The target is a chemotaxis protein from Companilactobacillus, possibly a single domain of it.

Target sequence: MNPAQKRAVQYSGLINRLVSTIQENQDLLNPEFEILRKALDRDQVDKVDPVRYKRYQHDFEKGAVDYKKLADQLKKGKAPARLMGIHLSLVSSFNKYVEGCEMMSESINDDQTIDRQKFDDAEKIQDENMDKFSKLMQKMAAMGQ

Starting binder: MSEEAKRFAEFLESLIDPDDEEGKKIIEKAAENLDKFLERQKYRRGWGGSFYSAFFNEDFFDLLLQ

All structures and binding effects described here are computed, and none has been measured.

## Round 1: L12E, L15I, F37A

In the binder's first helix, Leu12 grazes the target and Leu15 packs against its Ala8 and Pro80. Phe37, in the second helix, lies among target residues including Val19, Ile22, Phe133 and Met137. Together the edits are predicted to destabilize the complex severely, leaving no reliable pose. Emptying that hydrophobic pocket is a likely cause, though the other edits may contribute.

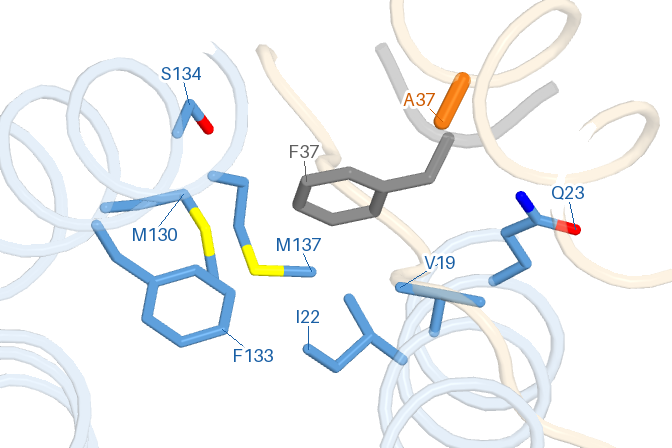
F37A laid onto the earlier pose near Val19, Phe133 and Met137, with the old side chain gray, the new one orange and target residues blue. Dashes in these pictures mark polar contacts in a single prediction; the discussion ignores those that don't recur across predictions.

## Round 2: L64I

Leu64, in the binder's tail, rests on the target's Ile35. Its isomer is predicted to be neutral and is not kept. Isoleucine preserves that contact and also reaches the target's Arg52, to no evident advantage.

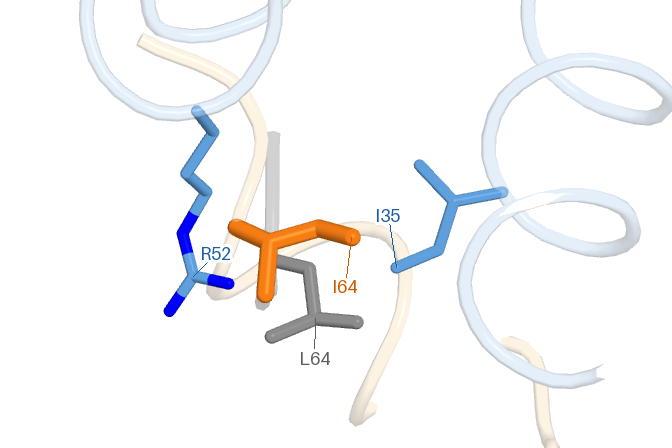
L64I with the target's Ile35 and Arg52.

## Round 3: L34F

The binder's Leu34, in the second helix, leans on the target's Met137. Phenylalanine here is inferior by the score, and the pose becomes uncertain. A rigid ring may be too bulky for the space leucine occupies.

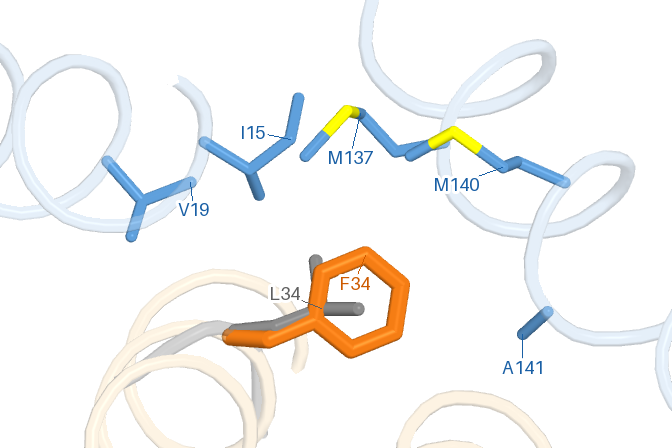
L34F near the target's Ile15, Met137 and Met140.

## Round 4: L65F

Leu65, in the tail, touches the target's Gln44 and Val48. The score is essentially unchanged, so leucine stays. The ring packs on the target's Lys47 and Val48, apparently trading one contact for a comparable one.

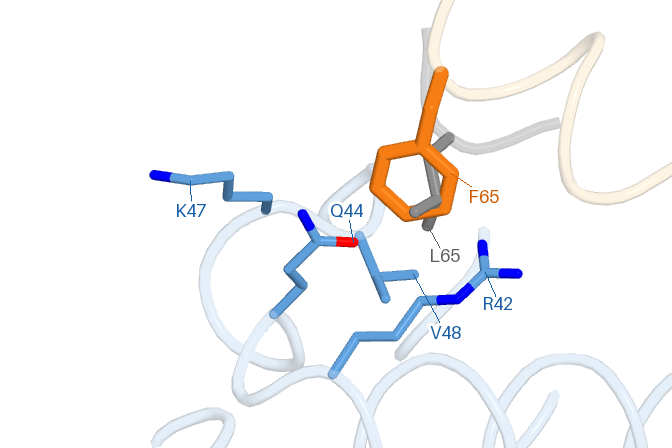
L65F with the target's Gln44, Lys47 and Val48.

## Round 5: R40F, L65Y

Arg40, in the second helix, packs on the target's Gln23 and forms a salt bridge with its Asp27, while Leu65 meets its Gln44 and Val48. The pair is predicted to stabilize the complex and enters the working design. Phe40 only brushes Gln23 and Tyr65 has no lasting partner, so the contacts do not explain the gain. The salt bridge appears dispensable.

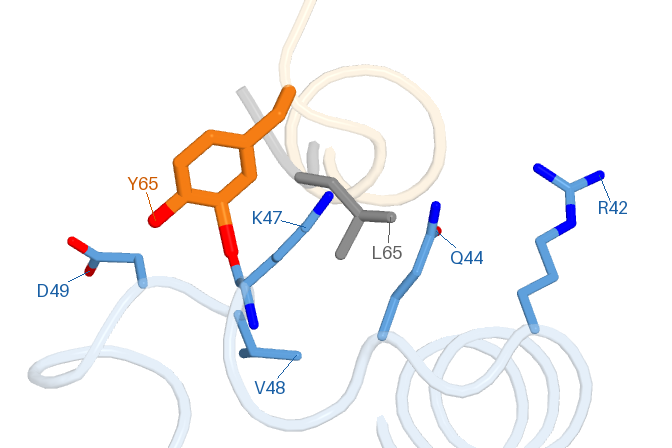
L65Y near the target's Gln44, Lys47 and Val48.

## Round 6: E4L, Y65F

Glu4, early in the first helix, just reaches the target's Ala141, and Tyr65 holds no steady contact. These edits are predicted to be neutral and are dropped. Leu4 packs on the target's Gln138, Ala141 and Ala142 while Phe65 stays unengaged, suggesting that extra packing at this edge is worth little.

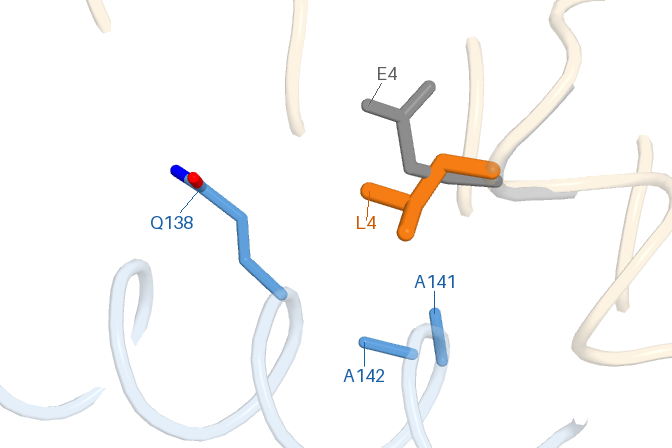
E4L with the target's Gln138, Ala141 and Ala142.

## Round 7: F8W, F37L, R44H

The binder's Phe8 sits on the target's Met140 and Ala141, and Phe37 on its Val19, Ile22 and Phe133. Arg44, just past the second helix, skims the target's Gln26. The combination is far inferior by the score and yields no dependable pose. Tryptophan may crowd one hydrophobic site while leucine underfills the other, but the effects cannot be separated.

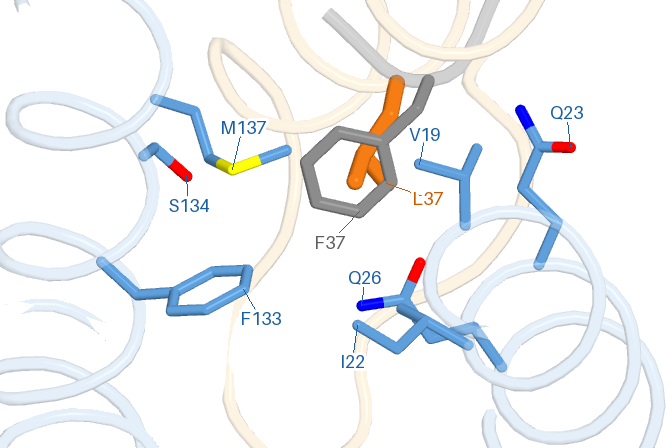
F37L near the target's Val19, Ile22 and Phe133.

## Round 8: E13K

Glu13, in the first helix, has no steady target partner. Reversing its charge is predicted to be neutral, and the working design stands. Lysine finds no partner either, as expected of a position outside the interface.

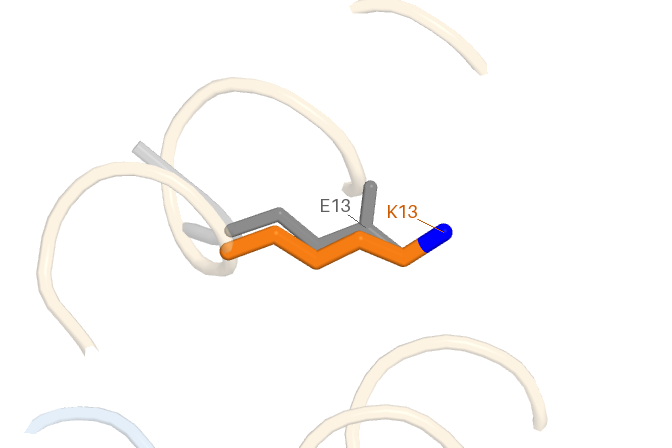
E13K, with no target residue close enough to draw.

## Round 9: I26A, G49A

Ile26, in the second helix, packs on the target's Val9, whereas Gly49, in the following loop, makes no persistent contact. The two alanines are predicted to be deleterious. Ala26 merely grazes the target's Ser12, and Ala49 remains unengaged. Lost hydrophobic packing on Val9 is the simplest explanation, although restricting the loop could also matter.

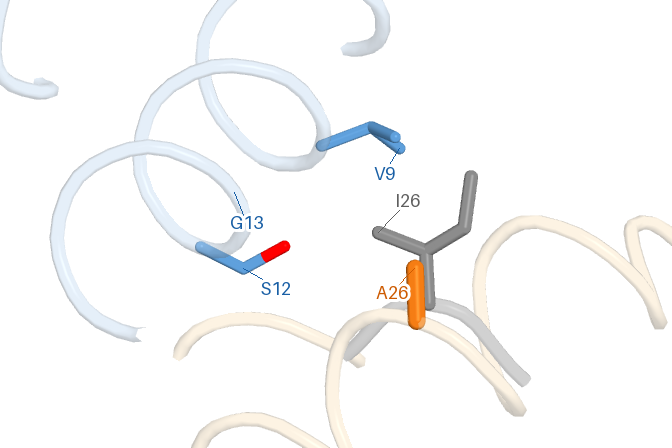
I26A with the target's Val9, Ser12 and Gly13.

## Round 10: Q41F, D59W, F60W

Gln41, in the second helix, hydrogen-bonds to the target's Gln26 and packs on its Ser134. In the tail, Asp59 hardly reaches the target's Arg55, and Phe60 has no regular partner. This set is predicted to destabilize the complex greatly, and no trustworthy pose emerges. Phenylalanine cannot supply glutamine's hydrogen bond, but two bulky tryptophans could also be responsible.

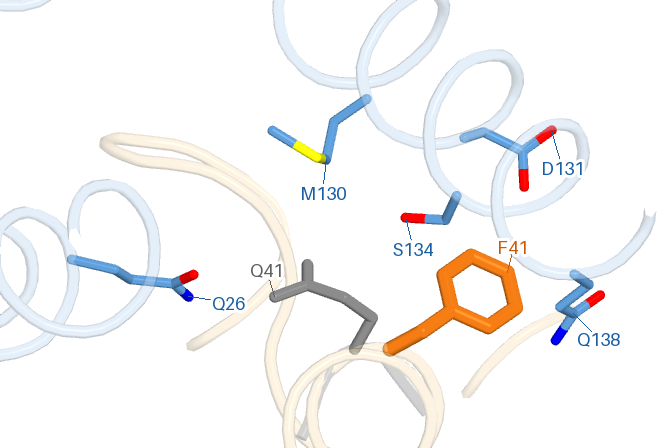
Q41F near the target's Gln26, Met130 and Ser134.

## Round 11: L12M

Leu12, in the first helix, makes only glancing contact with the target's Ala8, Ser12, Pro80 and Leu83. Methionine is superior by the score and joins the working design. It packs on Ala8 and Pro80, probably because its longer, flexible side chain reaches a nonpolar surface that branched leucine only skims.

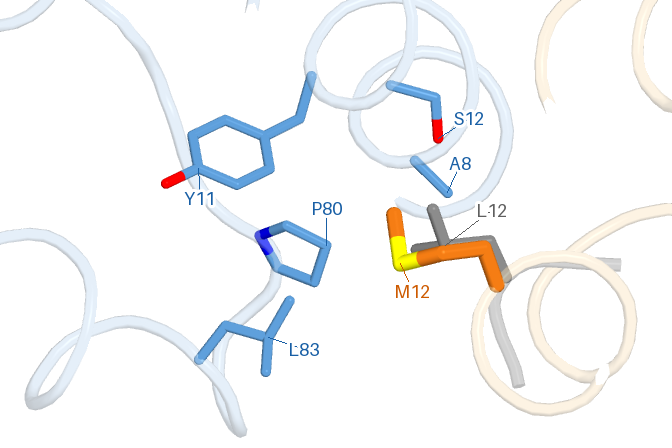
L12M with the target's Ala8, Pro80 and Leu83.

## Round 12: E4N, Y65W

The binder's Glu4 brushes the target's Ala141, and Tyr65 now lies loosely near its Gln44, Lys47 and Val48. The predicted effect is neutral, and neither edit is retained. Asn4 packs on Ala141 while Trp65 finds no stable contact, so a larger ring seems to offer the tail nothing.

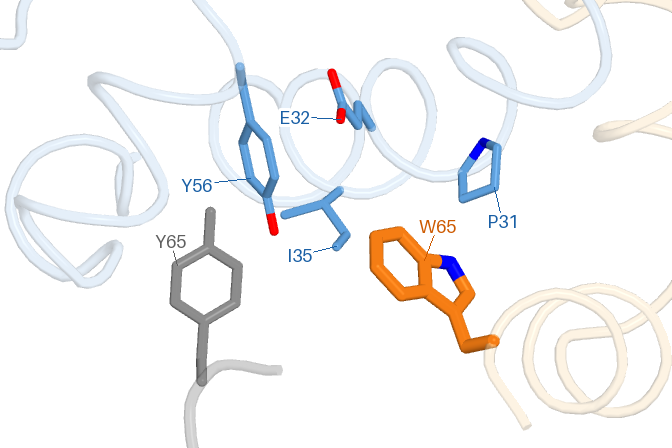
Y65W near the target's Pro31, Ile35 and Tyr56, with the old binder laid onto the new pose.

## Round 13: E4S, G49V

Glu4 again just touches the target's Ala141, and the backbone of the binder's Gly49 now hydrogen-bonds to the target's Asn30. By the score, the variant is level with the working design, which stays. Ser4 is equally peripheral, and Val49 keeps the hydrogen bond, which needs no particular side chain. That tolerance points toward I26A as the cost in round 9.

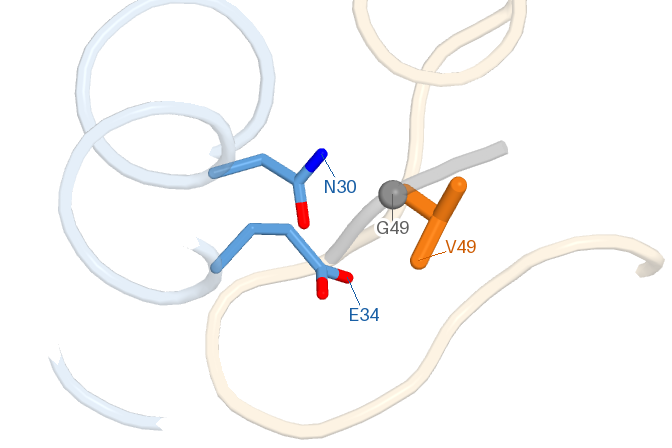
G49V with the target's Asn30 and Glu34.

## Round 14: R7A, R45A, Y65V

Arg7, in the first helix, skims the target's Ala141, Gly144 and Gln145. Arg45, in the loop, packs on the target's Phe33 and pairs with its Glu34, while Tyr65 remains loosely placed near its Val48. Shortening all three is predicted to be beneficial, and the edits are carried forward.

Ala7 settles on Gly144 and Gln145, Val65 packs on Val48, and Ala45 loses contact. The binder's Tyr52 also gains the target's Asn30, and Phe56 its Glu34 and Ile35. Smaller side chains may allow a closer approach, though no single edit can be credited.

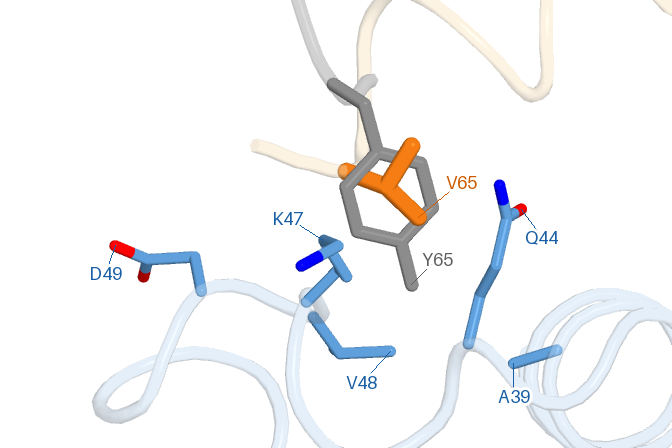
Y65V near the target's Gln44, Lys47 and Val48.

## Round 15: A7G, K36P

The binder's Ala7 rests on the target's Gly144 and Gln145, and Lys36, within the second helix, grazes its Gln23. This pair is predicted to destabilize the complex. Gly7 keeps only faint contacts, and Pro36 still just brushes Gln23. Both residues tend to weaken helices, glycine through flexibility and proline through its missing backbone NH, so either could be responsible.

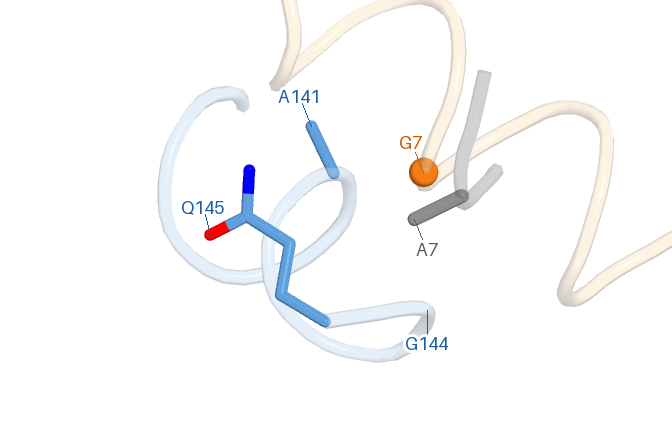
A7G with the target's Ala141, Gly144 and Gln145.

## Round 16: L15F, F37I, G48E

The binder's Leu15 packs on the target's Ala8 and Pro80, Phe37 fills its pocket, and Gly48, in the loop, skims the target's Phe33 and Asp127. The edits are predicted to be strongly deleterious. Phe15 adds the target's Ala4 and Gln5 and Glu48 finds no partner, while Ile37 loses the target's Ile22 and Phe133. The binder's Asn33 also loses its hydrogen bond to the target's Ser20. An underfilled pocket would fit all three replacements of Phe37, although each came with other edits.

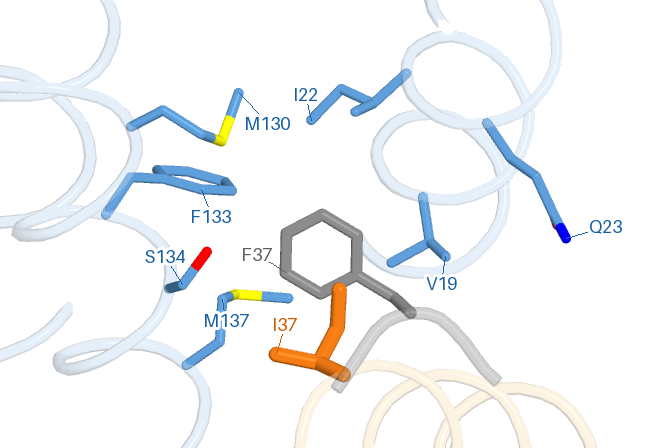
F37I among the target's Val19, Ile22, Phe133 and Met137.

## Round 17: A7M, D20H

Ala7 contacts the target's Gly144 and Gln145, and Asp20, between the binder's helices, scarcely touches the target's Met1 and Val9. The variant is predicted to be neutral and is set aside. Met7 packs on the target's Ala142 and Gln145, and His20 on its Met1. Position 7 apparently need not be small, and these contacts at the target's chain ends seem to add little.

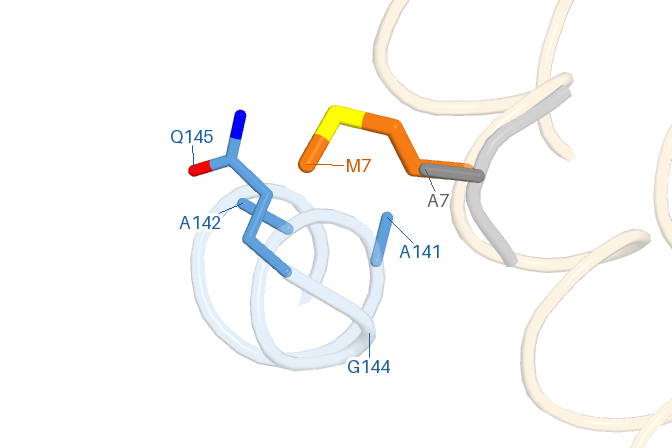
A7M with the target's Ala142, Gly144 and Gln145.

## Round 18: L38F, F61H

Leu38, in the second helix, packs on the target's Met137 and Gln138, and Phe61, in the tail, on its Lys38, Ala39 and Arg42. The result is superior by the score and becomes the working design. Phe38 keeps both partners and adds the target's Ala141, whereas His61 has no steady contact. Broader nonpolar coverage by the ring plausibly explains the gain, but neither edit is tested alone.

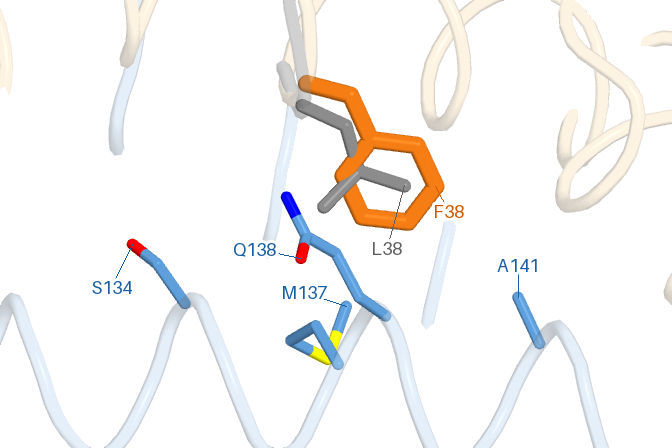
L38F with the target's Met137, Gln138 and Ala141.

## What the predictions favor

The best design overall carries R7A, L12M, L38F, R40F, R45A, F61H and L65V. It is far superior to the start by the score, and its interface is predicted with confidence.

Final binder: MSEEAKAFAEFMESLIDPDDEEGKKIIEKAAENLDKFFEFQKYRAGWGGSFYSAFFNEDFHDLLVQ

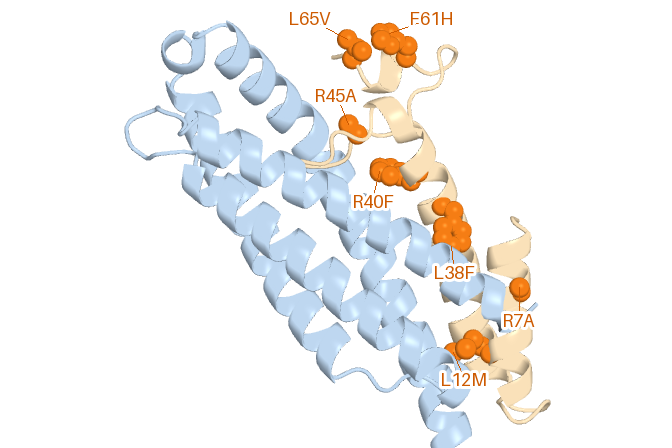
The final complex, with the target pale blue, the binder pale orange and side chains that differ from the start as orange spheres.

The predictions favor hydrophobic packing from both binder helices. In the first, Phe8 covers the target's Ile15, Met140 and Ala141, and Phe11 its Arg82 and Leu83. Leu15 and a flexible Met12 share the target's Ala8 and Pro80. In the second, Ile26 covers the target's Val9, Phe37 fills the pocket around its Val19, Ile22 and Phe133, and Phe38 lies over its Met137. Phe40 ends up against the target's Gln23, Gln26 and Asp27.

Polar side chains complete the modelled interface, with Asn33 hydrogen-bonding to the target's Asn16 and Ser20, and Gln41 to its Gln26. The loop's Trp47, never edited, nestles among the target's Leu29, Phe60 and Tyr67.

Binder positions 4, 13, 64 and 65 appear tolerant, and the salt bridges from 40 and 45 seem unnecessary. The predictions argue against phenylalanine at 34 and, less directly, against shrinking 26 or 37, giving up the polar side chain at 41, or putting glycine or proline into the helices.